Substitutions in a minibinder against thiamine-phosphate synthase

Target, thiamine-phosphate synthase from Sporosarcina: MRNAEVRKALGLYFVMGTPNTASNGEQETLDILEAALRGGITCFQLREKGENALQGEALVSFAKKCQSLCRQFHIPFIINDDVDLALAINADGVHVGQDDEQAGIVRTRIGPSKWLGVSTHNAEEVQLAQAIGADYVGIGPIYPTTTKLDASAVVGSALIKEIHTAFPDMPIVGIGGISLENFGPALHAGADGIAVISSIASAEDPLAATQTFSESIRAITK

Starting design, a minibinder of 63 residues: SSGYIKVDDLDEESIAWFLPNARRLLQLMVRTGRKYIFPELFAELIMRFGTEQEREDLRRVLQ

This is the structural model for those sequences.
Amino acid sequence: MRNAEVRKALGLYFVMGTPNTASNGEQETLDILEAALRGGITCFQLREKGENALQGEALVSFAKKCQSLCRQFHIPFIINDDVDLALAINADGVHVGQDDEQAGIVRTRIGPSKWLGVSTHNAEEVQLAQAIGADYVGIGPIYPTTTKLDASAVVGSALIKEIHTAFPDMPIVGIGGISLENFGPALHAGADGIAVISSIASAEDPLAATQTFSESIRAITK
Amino acid sequence: SSGYIKVDDLDEESIAWFLPNARRLLQLMVRTGRKYIFPELFAELIMRFGTEQEREDLRRVLQ
Repeated sequence: MRNAEVRKALGLYFVMGTPNTASNGEQETLDILEAALRGGITCFQLREKGENALQGEALVSFAKKCQSLCRQFHIPFIINDDVDLALAINADGVHVGQDDEQAGIVRTRIGPSKWLGVSTHNAEEVQLAQAIGADYVGIGPIYPTTTKLDASAVVGSALIKEIHTAFPDMPIVGIGGISLENFGPALHAGADGIAVISSIASAEDPLAATQTFSESIRAITK
Repeated sequence: SSGYIKVDDLDEESIAWFLPNARRLLQLMVRTGRKYIFPELFAELIMRFGTEQEREDLRRVLQ
């Protein structure tokens, strides 16, 4: 069942691009991604945004390297925002926010087979996401964060509970300011998983950080 | 060139997948009065496979 497959993929959802790393370098980013894959992430989103983000053919080449790594570990590979890129490299899916190409249009562009995730901040946005055929919603920011400079106002894990109750068939990933110290409330509220950027990408040991995340999540969601 | 999918490009399984979403979006717009972007593929599906009431509702919401 596709819904069940999507829910499993949300368990430990890793989001990263080259600007999230110390060097802004492609190889450092790939090394972190491989460590995260070995550590037990269940989905990866390439989010290549910011002042020094890769563009053009460099972005395409880099995205294909990320995709190849994800394929080796049988992990879904999701492109953030850039529908053209996702189609060009045949990514597994796309994730869009409220300021990006409208999700209904994106759904028709990527067809029924590719996954579509939508960032949402209230019940109205989730209602629309469900109507146009999104496969999952991201709910956040759960906590304050500076990792995404364009992050919306904090909504907290209470919104996850509201959405889970009102939309029981919609898979939910919690995102925004989530760490090893604070991930529990999102899962207890009914999220299928949590998404992180800096908690893994900026860790001194991304492999160990990811392993600890994976084990801790498994301990409370069995 | 654009990657947009047309109804004529869809097989029966894909039509069966998209049509409920097109209906759900239409119902949402009618119920709430909110103006959302209505994809051309969804509009074509309603016009070809929808009920007469759904077609009339679509014309109203796209007005």

The site lies mainly on two helical stretches of the target. One presents Gly104, Ile105, Arg107, Thr108 and Arg109, flanked by the loop residues Gln102, Gly111 and Pro112. The other presents Glu124, Gln127, Leu128, Gln130, Ala131 and Ile132. The binder meets this surface with its first helix, the following loop and the start of its second helix, with a further contact near its N terminus.

All structures and effects on binding described here are predictions, and none has been measured. Each candidate is made from the working design, the best one so far, and compared with it.

1. What does p.Leu41Ile do in the binder's second helix? It is predicted to destabilize the complex. Both leucine and isoleucine rest against target Thr108, but elsewhere binder Tyr4 loses its contact with target Arg109. Isoleucine branches next to the backbone and generally suits a helix less well than leucine, which may matter even though the local contact survives. The starting design remains the working design.

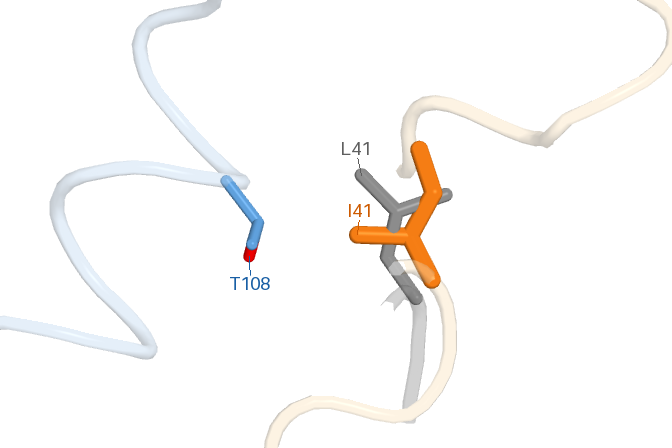
The p.Leu41Ile substitution beside target Thr108, with the old side chain in gray, the new one in orange and the target in blue. Throughout, dashed lines are the polar contacts of just the one model drawn; only those that persist from model to model count as bonds in the text.

2. How does a candidate fare with p.Ile5Ser and p.Ile37Val in the loops and p.Phe42His in the second helix? Together they are predicted to destabilize the complex greatly. Binder Phe42 lies against target Thr108 and Ile132, whereas the more polar histidine only grazes Thr108. Ser5 gives up the faint contacts of Ile5, while Val37 still meets target Gln102 and Ile105. The binder's N terminus also rearranges: Gly3 and Tyr4 form backbone hydrogen bonds with target Arg109 and Thr108, and Tyr4 shifts its packing from Arg109 to Gly111. Lost nonpolar contact at position 42 is a plausible cause, but the substitutions cannot be judged separately. None is kept.

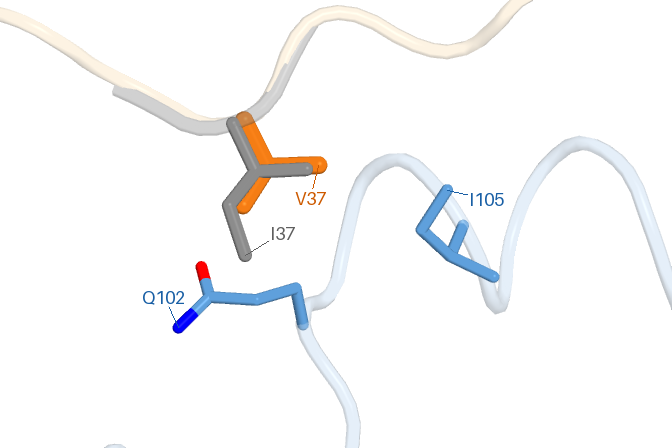
The p.Ile37Val substitution with target Gln102 and Ile105.

3. What follows from p.Trp17Phe in the first helix? This substitution is predicted to stabilize the complex. Phenylalanine sits against target Arg107 and Pro112 as tryptophan does, and binder Tyr4 loses contact with target Arg109. An aromatic face is a good partner for a proline ring and the long side chain of arginine. The smaller ring may fit more comfortably, though the contacts alone do not explain the gain. Phe17 enters the working design.

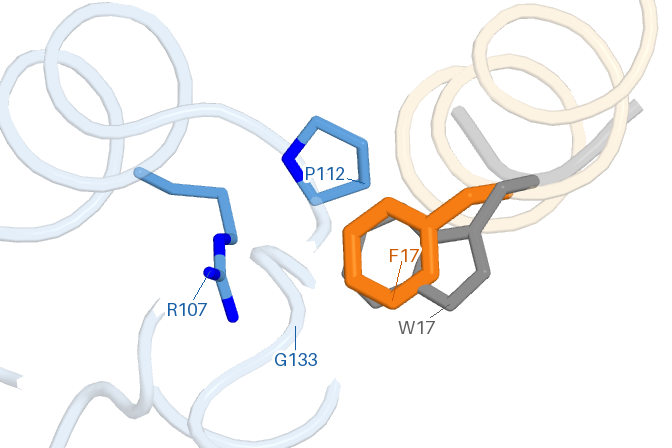
The p.Trp17Phe substitution with target Arg107, Pro112 and Gly133.

4. Does p.Asp57Asn, in the third helix, make a difference? The predicted stability of the complex stays about the same. Neither residue makes lasting contact with the target, so the lost negative charge probably lies too far away to matter. Binder Tyr4 regains its contact with target Arg109 without evident benefit, and the working design keeps Asp57.

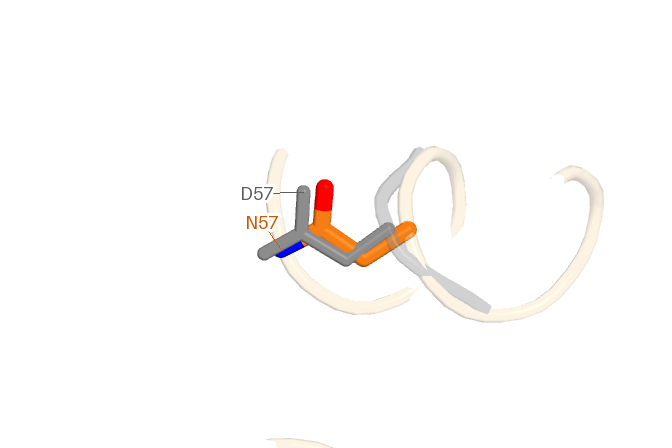
The p.Asp57Asn substitution, with no target residue near enough to draw.

5. What happens with p.Pro39Ala, in the loop leading into the second helix? Alanine here is predicted to destabilize the complex. The proline ring fits against target Gly104, Ile105 and Thr108, while alanine reaches only Ile105. Binder Leu25 also loses contact with target Ala131. Proline probably both covers the exposed helix surface at Gly104 and holds the binder's loop in shape, and it stays.

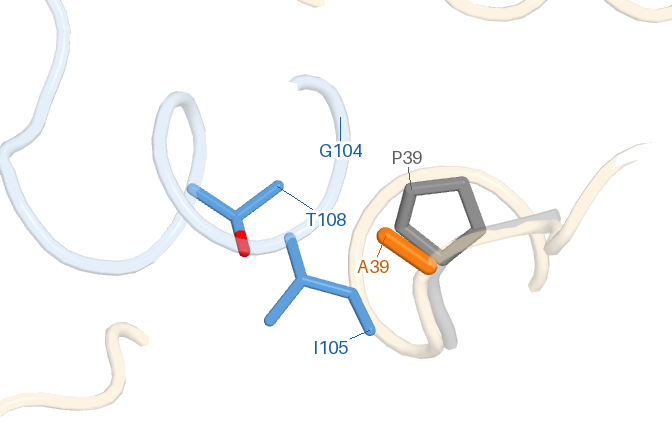
The p.Pro39Ala substitution with target Gly104, Ile105 and Thr108.

6. How does the complex respond to p.Arg24Tyr in the first helix? It is predicted to be destabilized. Tyrosine keeps arginine's contacts with target Gln130 and Ala131 and makes a hydrogen bond to Gln130, so the contacts offer no clear reason. Arginine's charge or flexibility may suit this position better, and a hydrogen bond can add little when its partners must give up bonds to water. Arg24 is retained.

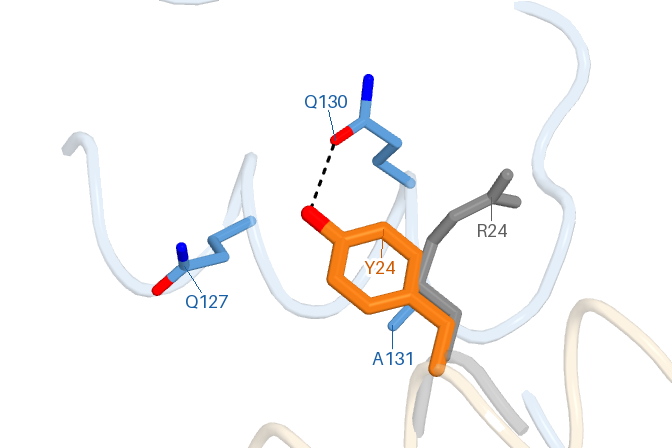
The p.Arg24Tyr substitution with target Gln127, Gln130 and Ala131.

7. What is the effect of p.Leu28Ile, a turn further along that helix? The exchange is predicted to destabilize the complex. Leucine spans target Gln127 and Leu128, but isoleucine meets only Gln127, and binder Leu25 comes away from target Ala131. Moving the branch toward the backbone seems to withdraw nonpolar bulk from Leu128, even though the side chain is no smaller. The working design keeps Leu28.

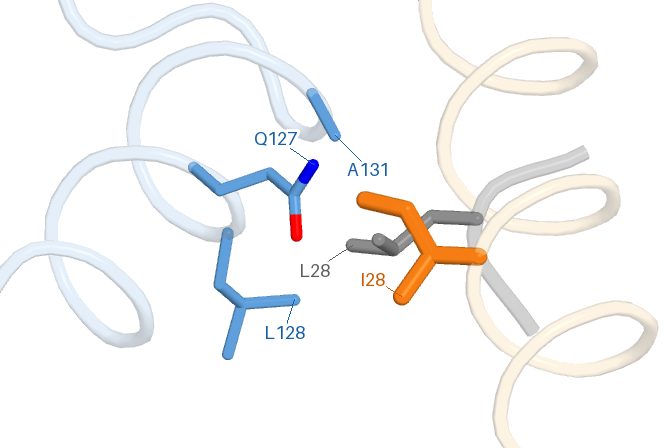
The p.Leu28Ile substitution with target Gln127, Leu128 and Ala131.

8. What comes of p.Leu25Phe, also in the first helix? The prediction is that it destabilizes the complex. Leucine contacts target Ala131 and Ile132, whereas phenylalanine keeps Ile132 and trades Ala131 for Leu128. Binder Ile37 also exchanges its packing against target Gln102 for a hydrogen bond from its backbone. These shifts suggest that the ring is too bulky to fit without disturbing its neighbors. The candidate is set aside.

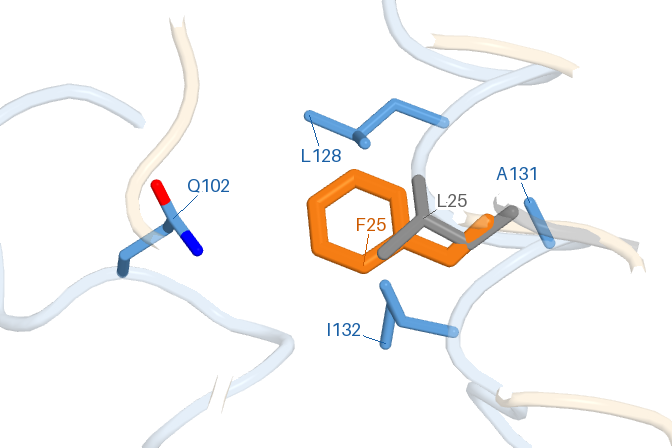
The p.Leu25Phe substitution with target Gln102, Leu128, Ala131 and Ile132.

9. What do p.Ile5Leu in the N-terminal loop, p.Arg31Asn in the first helix and p.Leu45Ile in the second do together? They are predicted to stabilize the complex. Binder position 5 still brushes target Thr108 and Gly111, now with Pro112 in place of Arg109. Asn31 loses arginine's glancing contact with target Gln127, and position 45 has no lasting target contact in either form. Binder Tyr4 regains target Arg109, while binder Phe18 loses target Arg107. These small changes do not explain the gain, which might arise within the binder's own fold and cannot be assigned to one substitution. All three are carried forward.

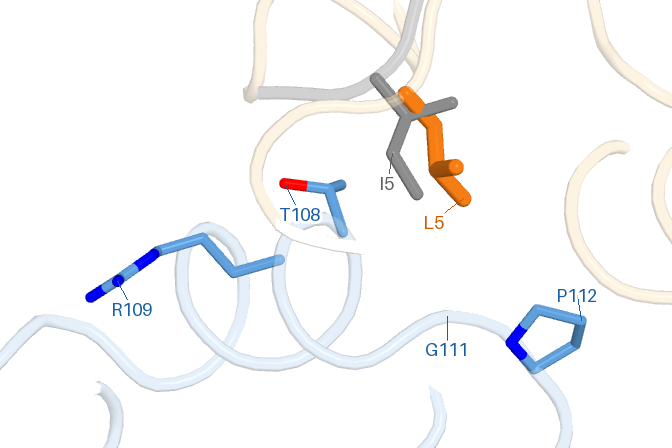
The p.Ile5Leu substitution with target Thr108, Arg109, Gly111 and Pro112.

10. How does the combination of p.Gly3Ala, p.Arg24Glu and p.Phe42Gly fare? This set is predicted to destabilize the complex. Glycine at binder position 42 removes the ring that covers target Thr108 and Ile132, and it is also a poor helix former. Glu24 reverses a charge but still lies against target Gln130 and Ala131, with a hydrogen bond to Gln130 replacing arginine's bond to that residue's backbone. Ala3 lightly touches target Leu87, Thr108 and Arg109, and binder Phe18 recovers target Arg107. The missing ring is a likely contributor, although the charge reversal may share the cost. The working design is unchanged.

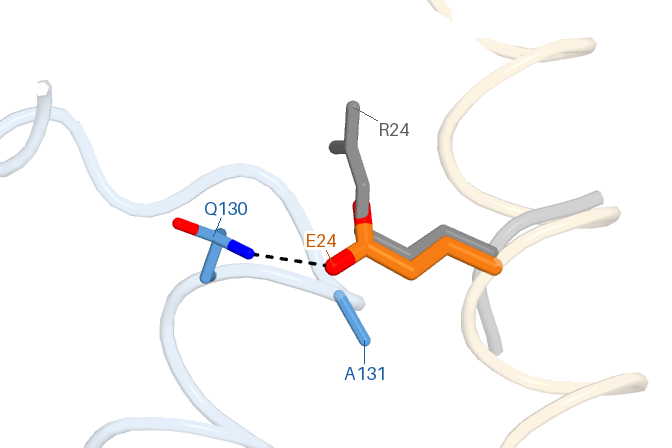
The p.Arg24Glu substitution with target Gln130 and Ala131.

11. What does p.Gly3Arg do in the N-terminal loop? It is predicted to leave the complex about as stable as before. Gly3 has no persistent target contact in the working design, and arginine brings a positive charge close to target Arg109. Like charges repel, but a flexible side chain near a chain end may be screened by water well enough to cost little. Gly3 stays.

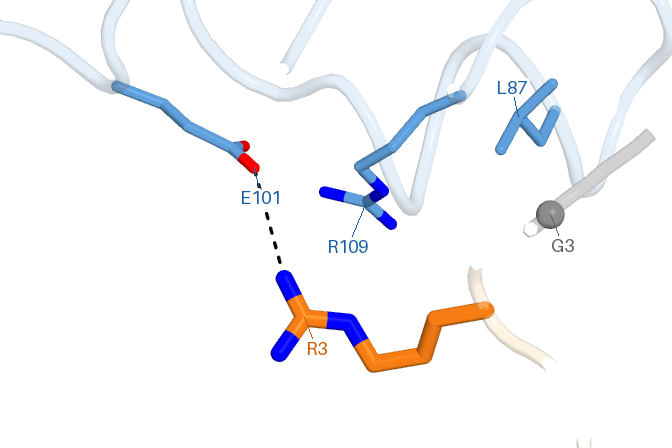
The p.Gly3Arg substitution with target Leu87, Glu101 and Arg109.

12. What results from p.Tyr4Leu and p.Pro39Asn in the loops, with p.Phe42Tyr in the second helix? A large destabilization of the complex is predicted. Leu4 only skims target Thr108 and Arg109, where Tyr4 rests against Arg109. Asn39 contacts target Thr108 and hydrogen bonds to it, but abandons Gly104 and Ile105. Tyr42 bonds to the backbone of target Ile132 and loses phenylalanine's packing against Thr108 and Ile132. Binder Phe18 also gains target Arg107 while losing Thr108. The individual effects are unknown, but the new hydrogen bonds appear to be a poor exchange for close nonpolar contact. None of the substitutions is kept.

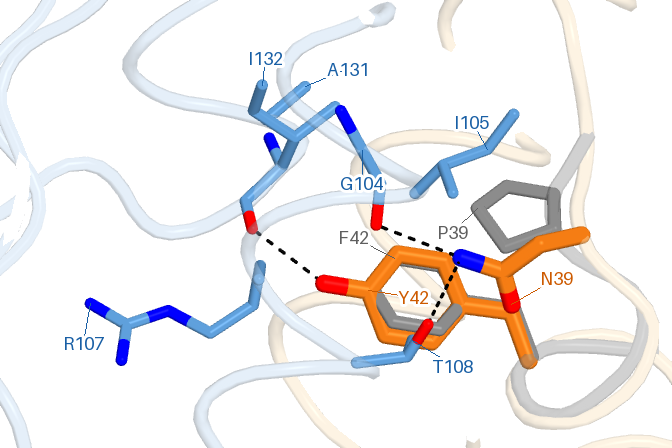
The p.Pro39Asn and p.Phe42Tyr substitutions with target Gly104, Ile105, Arg107, Thr108, Ala131 and Ile132.

13. Does p.Pro20Phe, in the first helix, make a difference? Phenylalanine here is predicted to stabilize the complex. Neither residue makes lasting contact with the target, but nearby binder Phe18 gains contact with target Arg107. Proline lacks the backbone amide hydrogen that helices use for hydrogen bonding, so replacing it may let this helix present its binding face better. The benefit could therefore owe more to removing proline than to adding phenylalanine. Phe20 joins the working design.

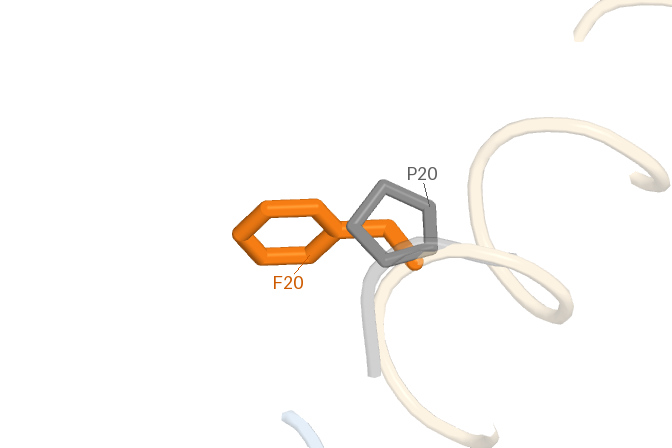
The p.Pro20Phe substitution, with no target residue close enough to show.

14. What happens with p.Leu10Ala, in the loop before the first helix? Little change in the stability of the complex is predicted. Neither leucine nor alanine engages the target, which is consistent with this side chain having little role at the interface. The working design retains Leu10.

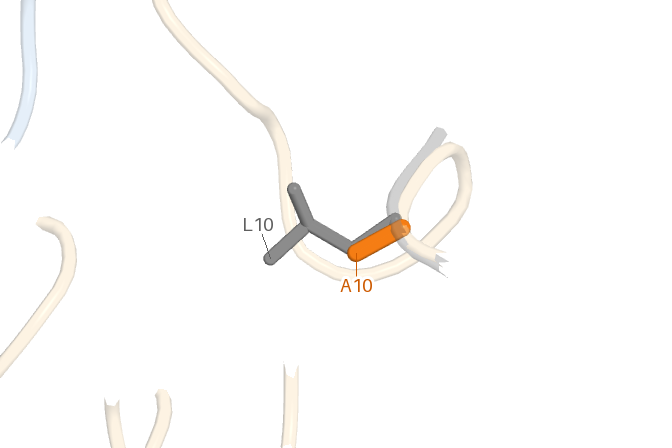
The p.Leu10Ala substitution, with no target residue within drawing range.

15. How does p.Gly3Tyr fare near the N terminus? It is predicted neither to stabilize nor to destabilize the complex appreciably. In the current working design Gly3 grazes target Leu87, Thr108 and Arg109, while tyrosine finds no settled contact. As with arginine, a large side chain seems to be tolerated here without contributing. The substitution is not kept.

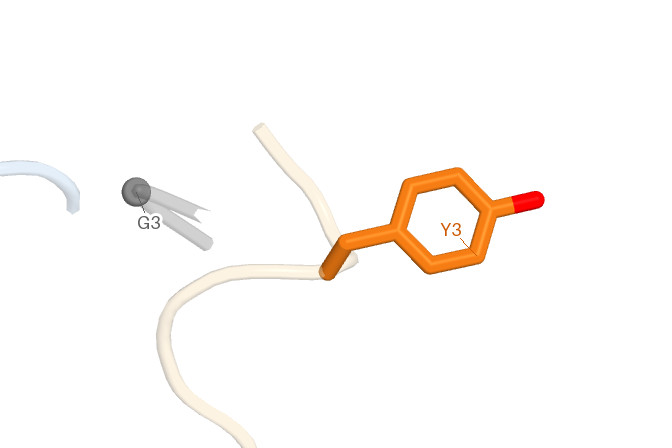
The p.Gly3Tyr substitution, with the old binder laid onto the new pose and no target residue near enough to draw.

The best design overall carries p.Ile5Leu, p.Trp17Phe, p.Pro20Phe, p.Arg31Asn and p.Leu45Ile. Together these are predicted to stabilize the complex greatly relative to the start, and the interface is modelled with confidence.

Final sequence: SSGYLKVDDLDEESIAFFLFNARRLLQLMVNTGRKYIFPELFAEIIMRFGTEQEREDLRRVLQ

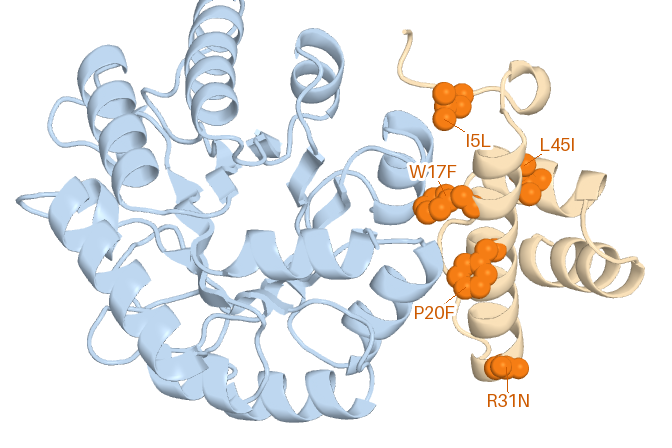
The whole final complex, with the target in pale blue, the binder in pale orange and the side chains that differ from the start as orange spheres.

Against this target, the predictions favor a closely fitted nonpolar surface over Ile105, Thr108, Leu128, Ala131 and Ile132. On the binder, single substitutions support leucine over phenylalanine at position 25, leucine over isoleucine at 28 and 41, and proline over alanine at 39. Phenylalanine also appears preferred at 42, where it bridges target Thr108 and Ile132, although it is only ever replaced alongside other residues. Around this patch, the predictions favor phenylalanine over tryptophan at binder position 17, facing target Arg107 and Pro112, and arginine at 24, facing target Gln130 and Ala131.

Binder Phe18, Asn21, Tyr36 and Ile37 also carry the modelled interface, as do Tyr4 against target Arg109 and the salt bridge from binder Arg34 to target Glu124, but none of these is tested alone. Away from direct contact, the predictions favor phenylalanine over proline at binder position 20 and are largely indifferent to the single changes at 3, 10 and 57. They argue against adding bulk or moving a branch where a leucine already fits, and against giving up nonpolar packing for extra hydrogen bonds.